# Substitutions in a minibinder against a single-stranded DNA-binding protein

The target was the single-stranded DNA-binding protein from Fructobacillus.

Target sequence: MSMNIAALRGRLVMKTELARTASGKTFTTGRIAVPRNFTNKDGERPTDFFRFVLWGKQAQNFVELVDQGDRIGLDGHLQSSSYEKDGYTHFVTDIYVDHFDLIETRQDKEILRHQLAENELVSDGNDEVVVTDDDLPF

Starting minibinder: DPAEFVIPIAFMFIQEGETEEAKNYLKNRFKDNPKKKEAADELVELGKKDPQAFVKVLEELLQ

Computed backbone of the complex, before any changes:
């Protein structure tokens, strides 16, 4: 029996959408941004982006609970697929998620937004947090 | 590949604008069924306009 285990911690790149098949099964797909453990000479932290898939109730929960930029843990397995194009074999590898964790709570995000609003004094108070590769401290 | 993998892979190709990759992937999956293979191009074009309909039709073709 072989072993195939993938576990990642990172941030959701973009809000995912729930898709439903004809038989009623649900899934969602997305990308997770995982910073490497170092910064280069220019002060940049290289980031890896991995595609992932969730099926079933977990997909519904993920779409409901997780927003762009949220810190998440994913665990599951890798699945490889291939196809032929112009005489060459192309490979696709994706993470099929068995379990996810939302690491930052809504309360933690509300506390941060409150602190930022106090520092700005005249803010409209409805700041949207946008996460980019530069904002990922991993 | 079983439907569990084919559907999200083709979906992601379309969502990322990789139209030709999606077509080639599905044609390869349907290589032993000429009617389904011929339908791949139109199915992917449907997916660009209506991803939910694409997912439903693709599942039916995979059964």
């Amino acid at each position: 029996m072989s072993m195939n285990i993938a576990a990642l911690r990172g941030r959701l790149v973009m809000k995912t959408e729930l898709a439903r098949t004809a038989s009623g099964k649900t899934f969602t797909t997305g990308r997770i941004a995982v910073p490497r453990n170092f910064t280069n000479k220019d002060g940049e932290r290289p980031t890896d982006f991995f595609r992932f898939v969730l099926w079933g109730k977990q997909a519904q929960n993920f779409v409901e609970l997780v927003d762009q930029g949220d810190r998440i843990g994913l665990d599951g397995h890798l699945q490889s697929s291939s196809y032929e194009k112009d005489g060459y074999t192309h490979f696709v590898t994706d993470i099929y998620v068995d379990h996810f964790d939302l690491i930052e709570t809504r309360q933690d995000k509300e506390i941060l937004r409150h602190q930022l609003a106090e520092n700005e004094l005249v803010s409209d108070g409805n700041d949207e947090v946008v996460v980019t590769d530069d904002d990922l401290p991993f | 590949d079983p439907a569990e993998f084919v559907i999200p892979i083709a979906f992601m190709f379309i969502q990322e604008g990789e139209t030709e990759e999606a077509k080639n992937y599905l044609k390869n999956r349907f290589k032993d069924n000429p009617k389904k293979k011929e339908a791949a191009d139109e199915l992917v074009e449907l997916g660009k306009k209506d991803p939910q309909a694409f997912v439903k039709v693709l599942e039916e073709l995979l059964q």

All structures and binding changes described here were predicted by a computational model, not observed in an experiment.

## Helix 4 and the start of helix 1

The first step, K56E in the binder's helix 4, gave a large predicted loss. Lysine had rested against the target's T21 and A22, whereas glutamate reached only A22, and the binder's P8 also lost touch with target Y96. The charge reversal may have mattered, since it put another acid near the binder's own E59 and E60. The starting sequence remained the working design.

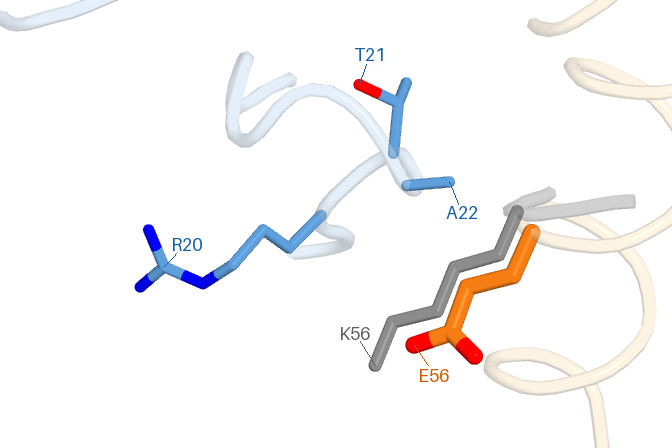
K56E, with the old side chain in gray, the new one in orange and target residues R20, T21 and A22 in blue. The close-ups each come from a single predicted structure, whose polar contacts are dashed; the discussion ignores those that don't recur across predictions.

P8A, in helix 1, was predicted to be damaging. The proline ring had nestled among the target's F27, V53, W55 and Y96, and alanine kept only V53. The binder's E4 gained a salt bridge to target K25 but lost its backbone hydrogen bond to W55, while binder D1 lost its hydrogen bond to target S81. Alanine was probably too small to fill this largely aromatic patch.

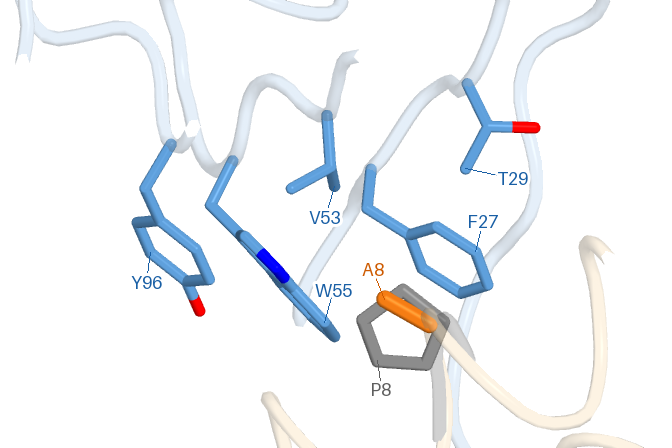
P8A among target residues F27, V53, W55 and Y96.

One turn earlier in the helix, E4V brought a predicted loss. Like glutamate, valine lay against the target's W55 and made a backbone hydrogen bond to it, so the contacts did not explain the result.

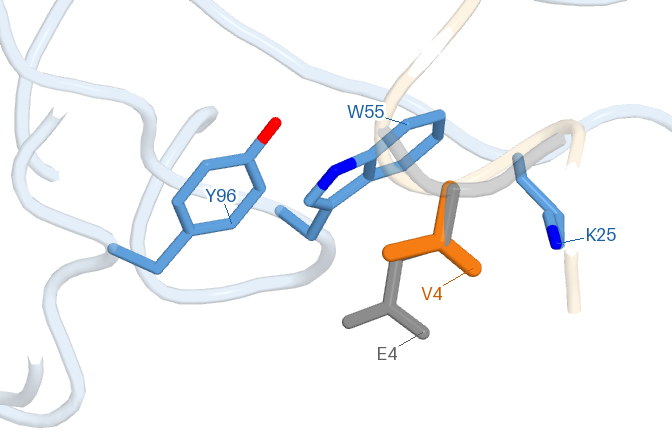
E4V beside target residues K25, W55 and Y96.

Back in helix 4, E59D was predicted to be advantageous. Glutamate had hydrogen-bonded to the target's T21 and S23 and to the backbone of loop residues A22 and S23. Aspartate kept only the backbone bonds and settled against T21 and A22, which suggests that a shorter acid fitted the loop more comfortably. The binder's K56 lost its contact with T21, so that contact alone seems unlikely to explain the first step. E59D entered the working design.

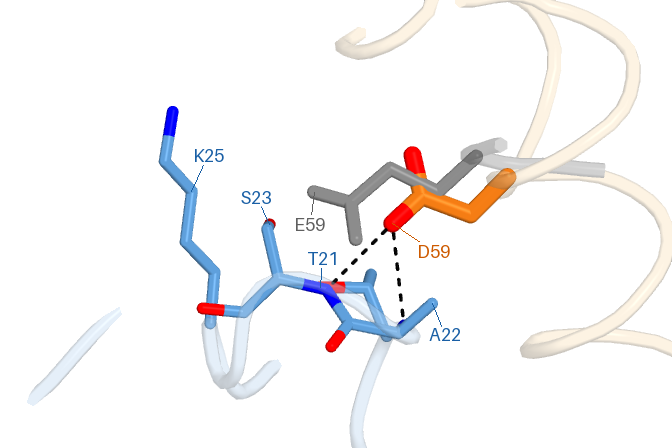
E59D with target residues T21, A22, S23 and K25.

Q52T, earlier in the same helix, led to a large predicted loss. Glutamine had leaned on the target's R20 and hydrogen-bonded to its backbone, but threonine made no lasting contact with the target. Although also polar, it was presumably too short to reach that strand.

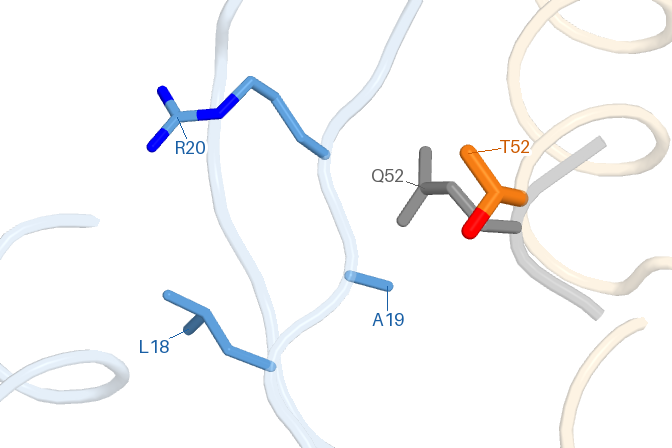
Q52T near target residues L18, A19 and R20.

The next step, D59N, was predicted to be highly damaging. Aspartate had held the backbone of the target's A22 and S23, but with asparagine the binder could not be placed reliably, leaving no new contacts to compare. The two side chains are close in size, and both acids tried here had engaged the loop, so negative charge may be important. A carboxylate is a good partner for backbone NH groups.

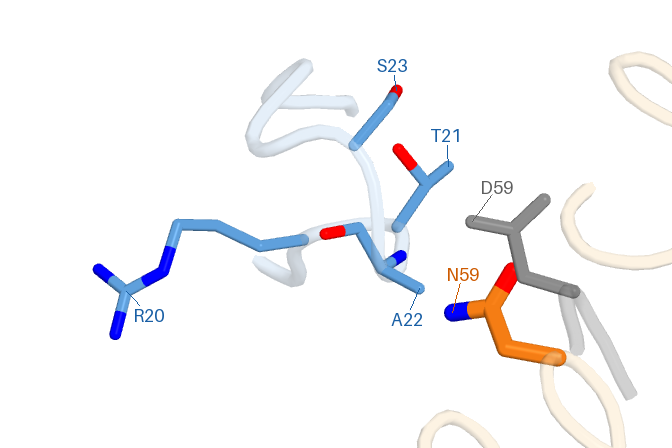
D59N with target residues R20, T21, A22 and S23.

In helix 1, E4W produced a large predicted loss. Tryptophan preserved both the packing and the backbone hydrogen bond with the target's W55, and the binder's Y25 gained a hydrogen bond to target S81. Nothing in these contacts accounted for the loss, although tryptophan, like valine, removed a negative charge.

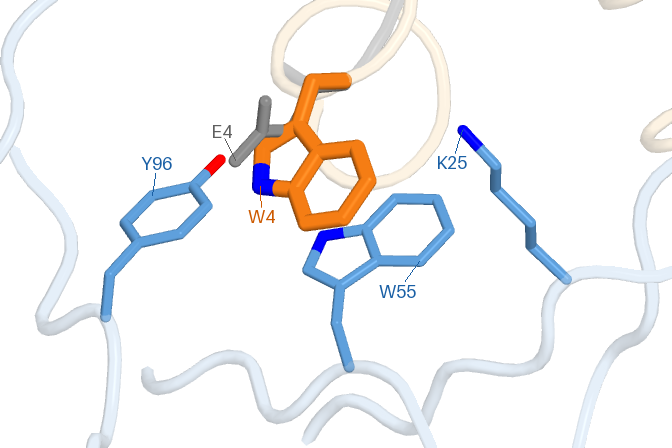
E4W beside target residues K25, W55 and Y96.

## Helices 1 and 2 along the target's strands

E21D, in the binder's helix 2, gave a predicted gain. Glutamate had only grazed the target's Y83. Aspartate hydrogen-bonded to Y83, formed a salt bridge with target K85 and packed against both. Across the interface, the binder's D59 added a hydrogen bond to target S23. The charge had not changed, so the shorter side chain probably held the carboxylate in a better place. The working design now carried E21D + E59D.

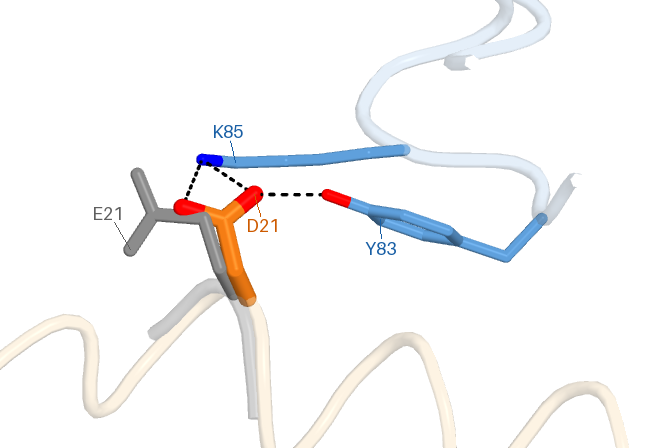
E21D with target residues Y83 and K85.

P8N, in helix 1, was predicted to be severely damaging. Proline had been sitting against the target's F27, V53 and W55, and the asparagine variant yielded no trustworthy bound arrangement. A polar amide would plausibly be a poor match for that nonpolar surface, though there were no contacts to confirm it.

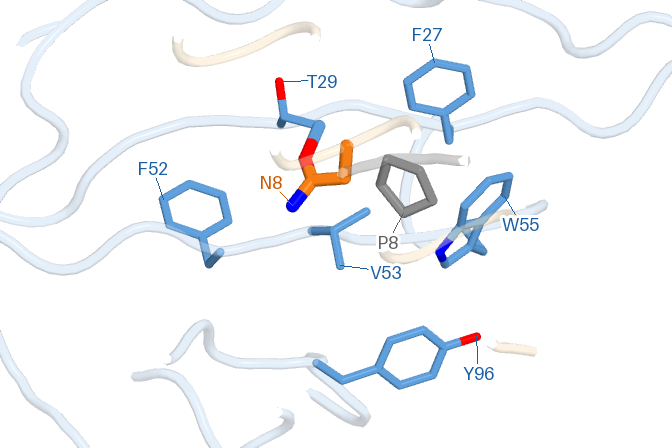
P8N among target residues F27, V53, W55 and Y96.

P8A was then tried on the updated working design, and the result was a predicted loss. As before, alanine touched only the target's V53, and the binder's E4 exchanged its backbone hydrogen bond with W55 for a salt bridge with target K25. Together, the substitutions here suggested that proline's compact, nonpolar ring suited the site in both shape and chemistry.

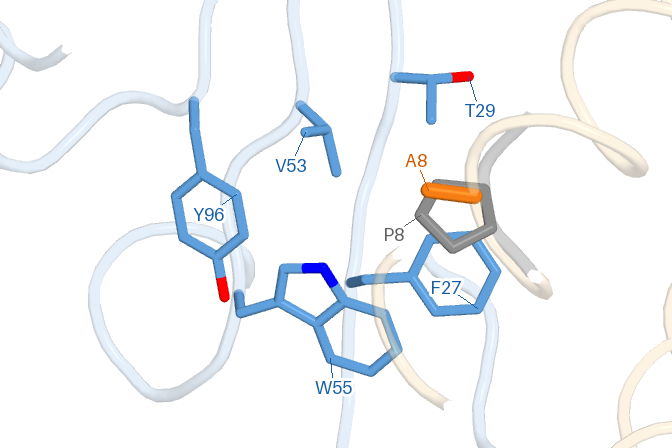
P8A with target residues F27, T29, V53, W55 and Y96.

Farther along helix 1, F13E caused a large predicted loss. Phenylalanine had packed against the target's Y83, while glutamate formed a salt bridge with target R51 instead. In helix 2, the binder's N24 lost contact with target K85, and N28 lost its hydrogen bond to the backbone of target E84. The new charge pair apparently could not replace a ring that may also have helped to seat helix 2.

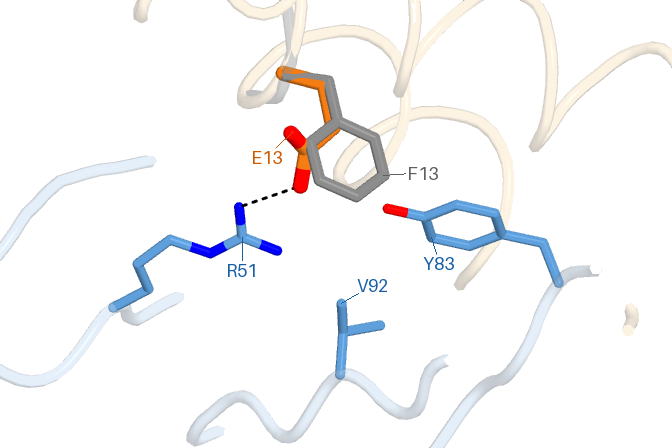
F13E near target residues R51, Y83 and V92.

## Helix 1 and the target's arginines

E16D was predicted to be tolerated, with essentially no change in binding. Aspartate kept the salt bridges that glutamate had made with the target's R31 and R51, perhaps because long, flexible arginines can adjust to a shorter partner. The working design retained E16.

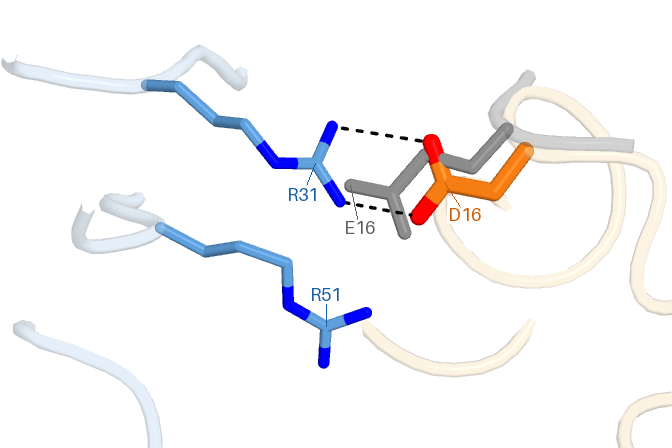
E16D facing target residues R31 and R51.

At the same position, E16Q came with a large predicted loss. Both salt bridges disappeared, leaving a hydrogen bond to the target's R51, and the binder's N28 let go of the backbone of target E84. Glutamine kept the length without the charge, whereas aspartate had kept the charge without the length. The comparison pointed to charge as the property that mattered.

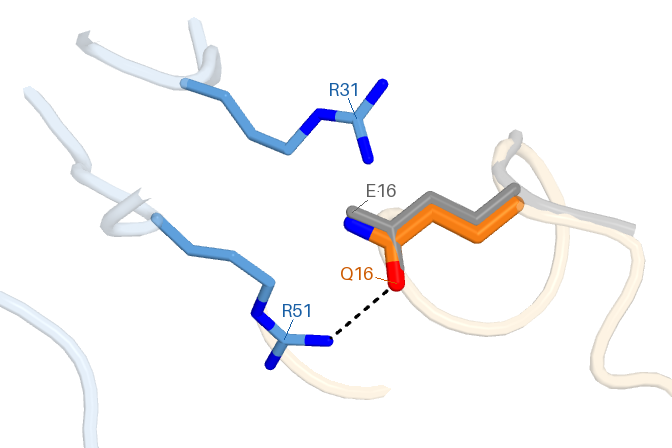
E16Q facing target residues R31 and R51.

## Around the target's aromatic residues

E4M, near the start of helix 1, was predicted to be damaging. Methionine maintained the same contacts with the target's W55, while the binder's D1 traded its hydrogen bond to target S81 for a salt bridge to K25. Valine, tryptophan and methionine had now all kept the W55 contacts and still fared worse. Glutamate's charge or polarity may have helped in a way that direct contacts did not reveal.

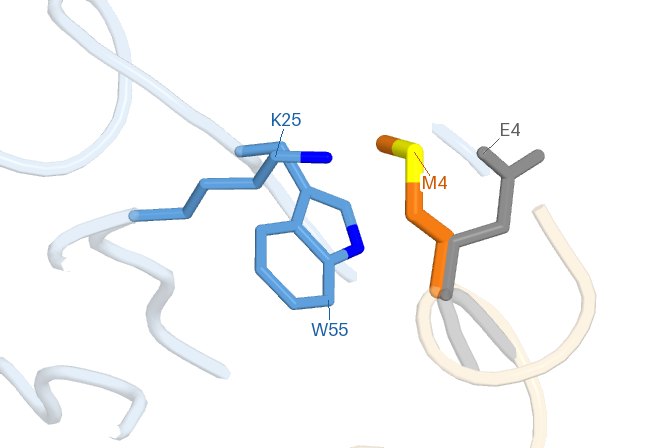
E4M beside target residues K25 and W55.

In helix 2, D21I resulted in a large predicted loss. Isoleucine still touched the target's Y83, but it could not hydrogen-bond to it and made none of aspartate's contacts with K85. The binder's N24 also came away from both residues, and N28 from Y83. Aspartate's polar interactions seemed to have steadied this whole stretch of the helix against the target, and a regained contact between binder P8 and target Y96 did not compensate.

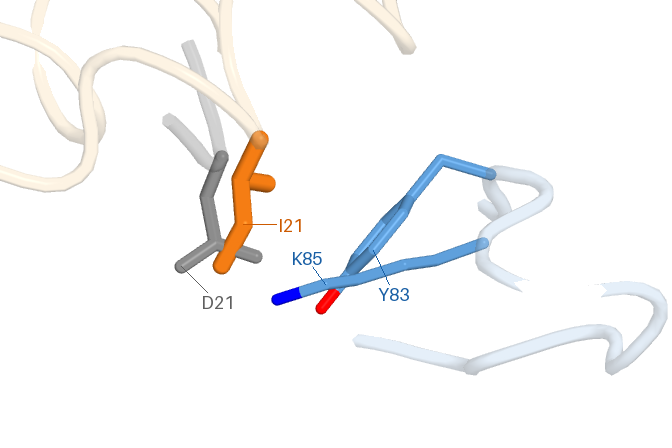
D21I with target residues Y83 and K85.

The helix 1 substitution I7Q was predicted to be strongly damaging. Isoleucine had lain against the target's F27, and glutamine reached both F27 and W55. Elsewhere, binder F11 gained a contact with target A19, and binder E60 lost one with target A22. Touching more residues did not help, possibly because a polar amide had replaced a hydrocarbon against aromatic rings.

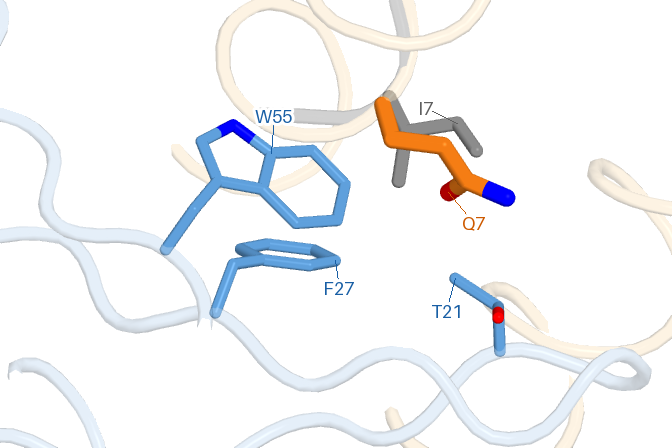
I7Q near target residues T21, F27 and W55.

One turn along, F11H gave a large predicted loss. Histidine met the target's F27 just as phenylalanine had, so the contacts offered no explanation. Its smaller, more polar ring may have been less suited to a hydrophobic site.

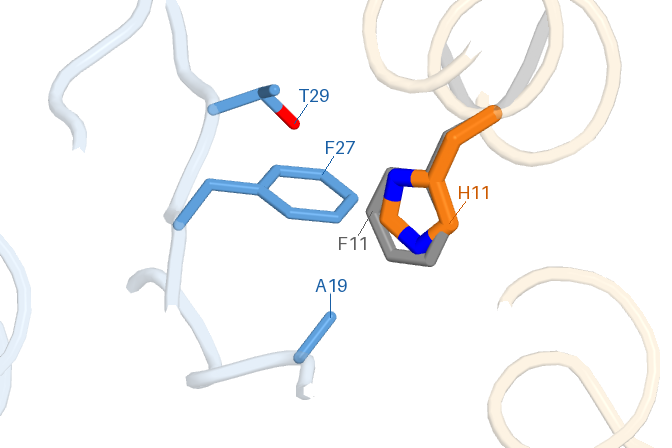
F11H with target residues A19, F27 and T29.

D21Y, in helix 2, was predicted to be very damaging. Tyrosine only brushed the target's Y83, giving up aspartate's hydrogen bond there and its salt bridge to K85, although binder M12 picked up a contact with target V53. Of the residues tried at this position, only aspartate was both short and acidic, which was probably what let it engage Y83 and K85 together.

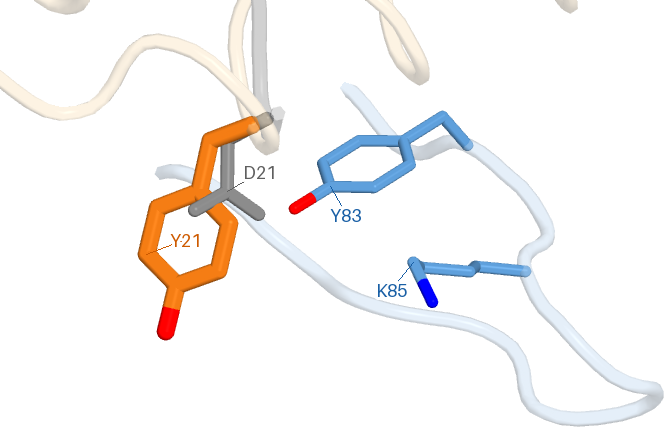
D21Y with target residues Y83 and K85.

## The whole interface

The best design overall carried E21D + E59D, a large predicted gain in binding over the start. Each substitution shortened an acidic side chain by one carbon and kept its charge.

Final minibinder: DPAEFVIPIAFMFIQEGETEDAKNYLKNRFKDNPKKKEAADELVELGKKDPQAFVKVLDELLQ

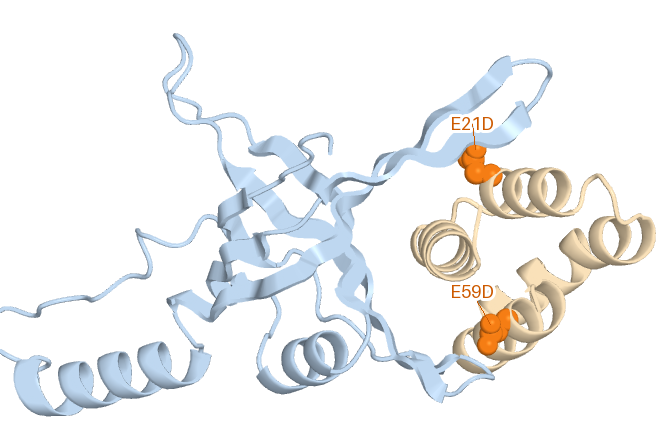
The final complex, with the target in pale blue, the binder in pale orange and the side chains changed by E21D + E59D as orange spheres.

The predictions favored a nonpolar face on binder helix 1: proline at position 8 against the target's F27, V53 and W55, isoleucine at 7 and phenylalanine at 11 against F27, and phenylalanine at 13 against Y83.

Around that face, they favored well-placed acids. Aspartate did best at binder position 21, facing the target's Y83 and K85, and at 59, facing the loop at A22 and S23. Either acid served at 16, opposite target R31 and R51, and glutamate beat every hydrophobic residue tried at 4. In helix 4, glutamine at 52 had the reach for the backbone of target R20, and lysine was preferred to glutamate at 56.

On these predictions, the changes to avoid were making the helix 1 face more polar, shrinking the proline at 8, shortening the side chain at 52, reversing the charge at 56, and removing the negative charge at 4, 16, 21 or 59.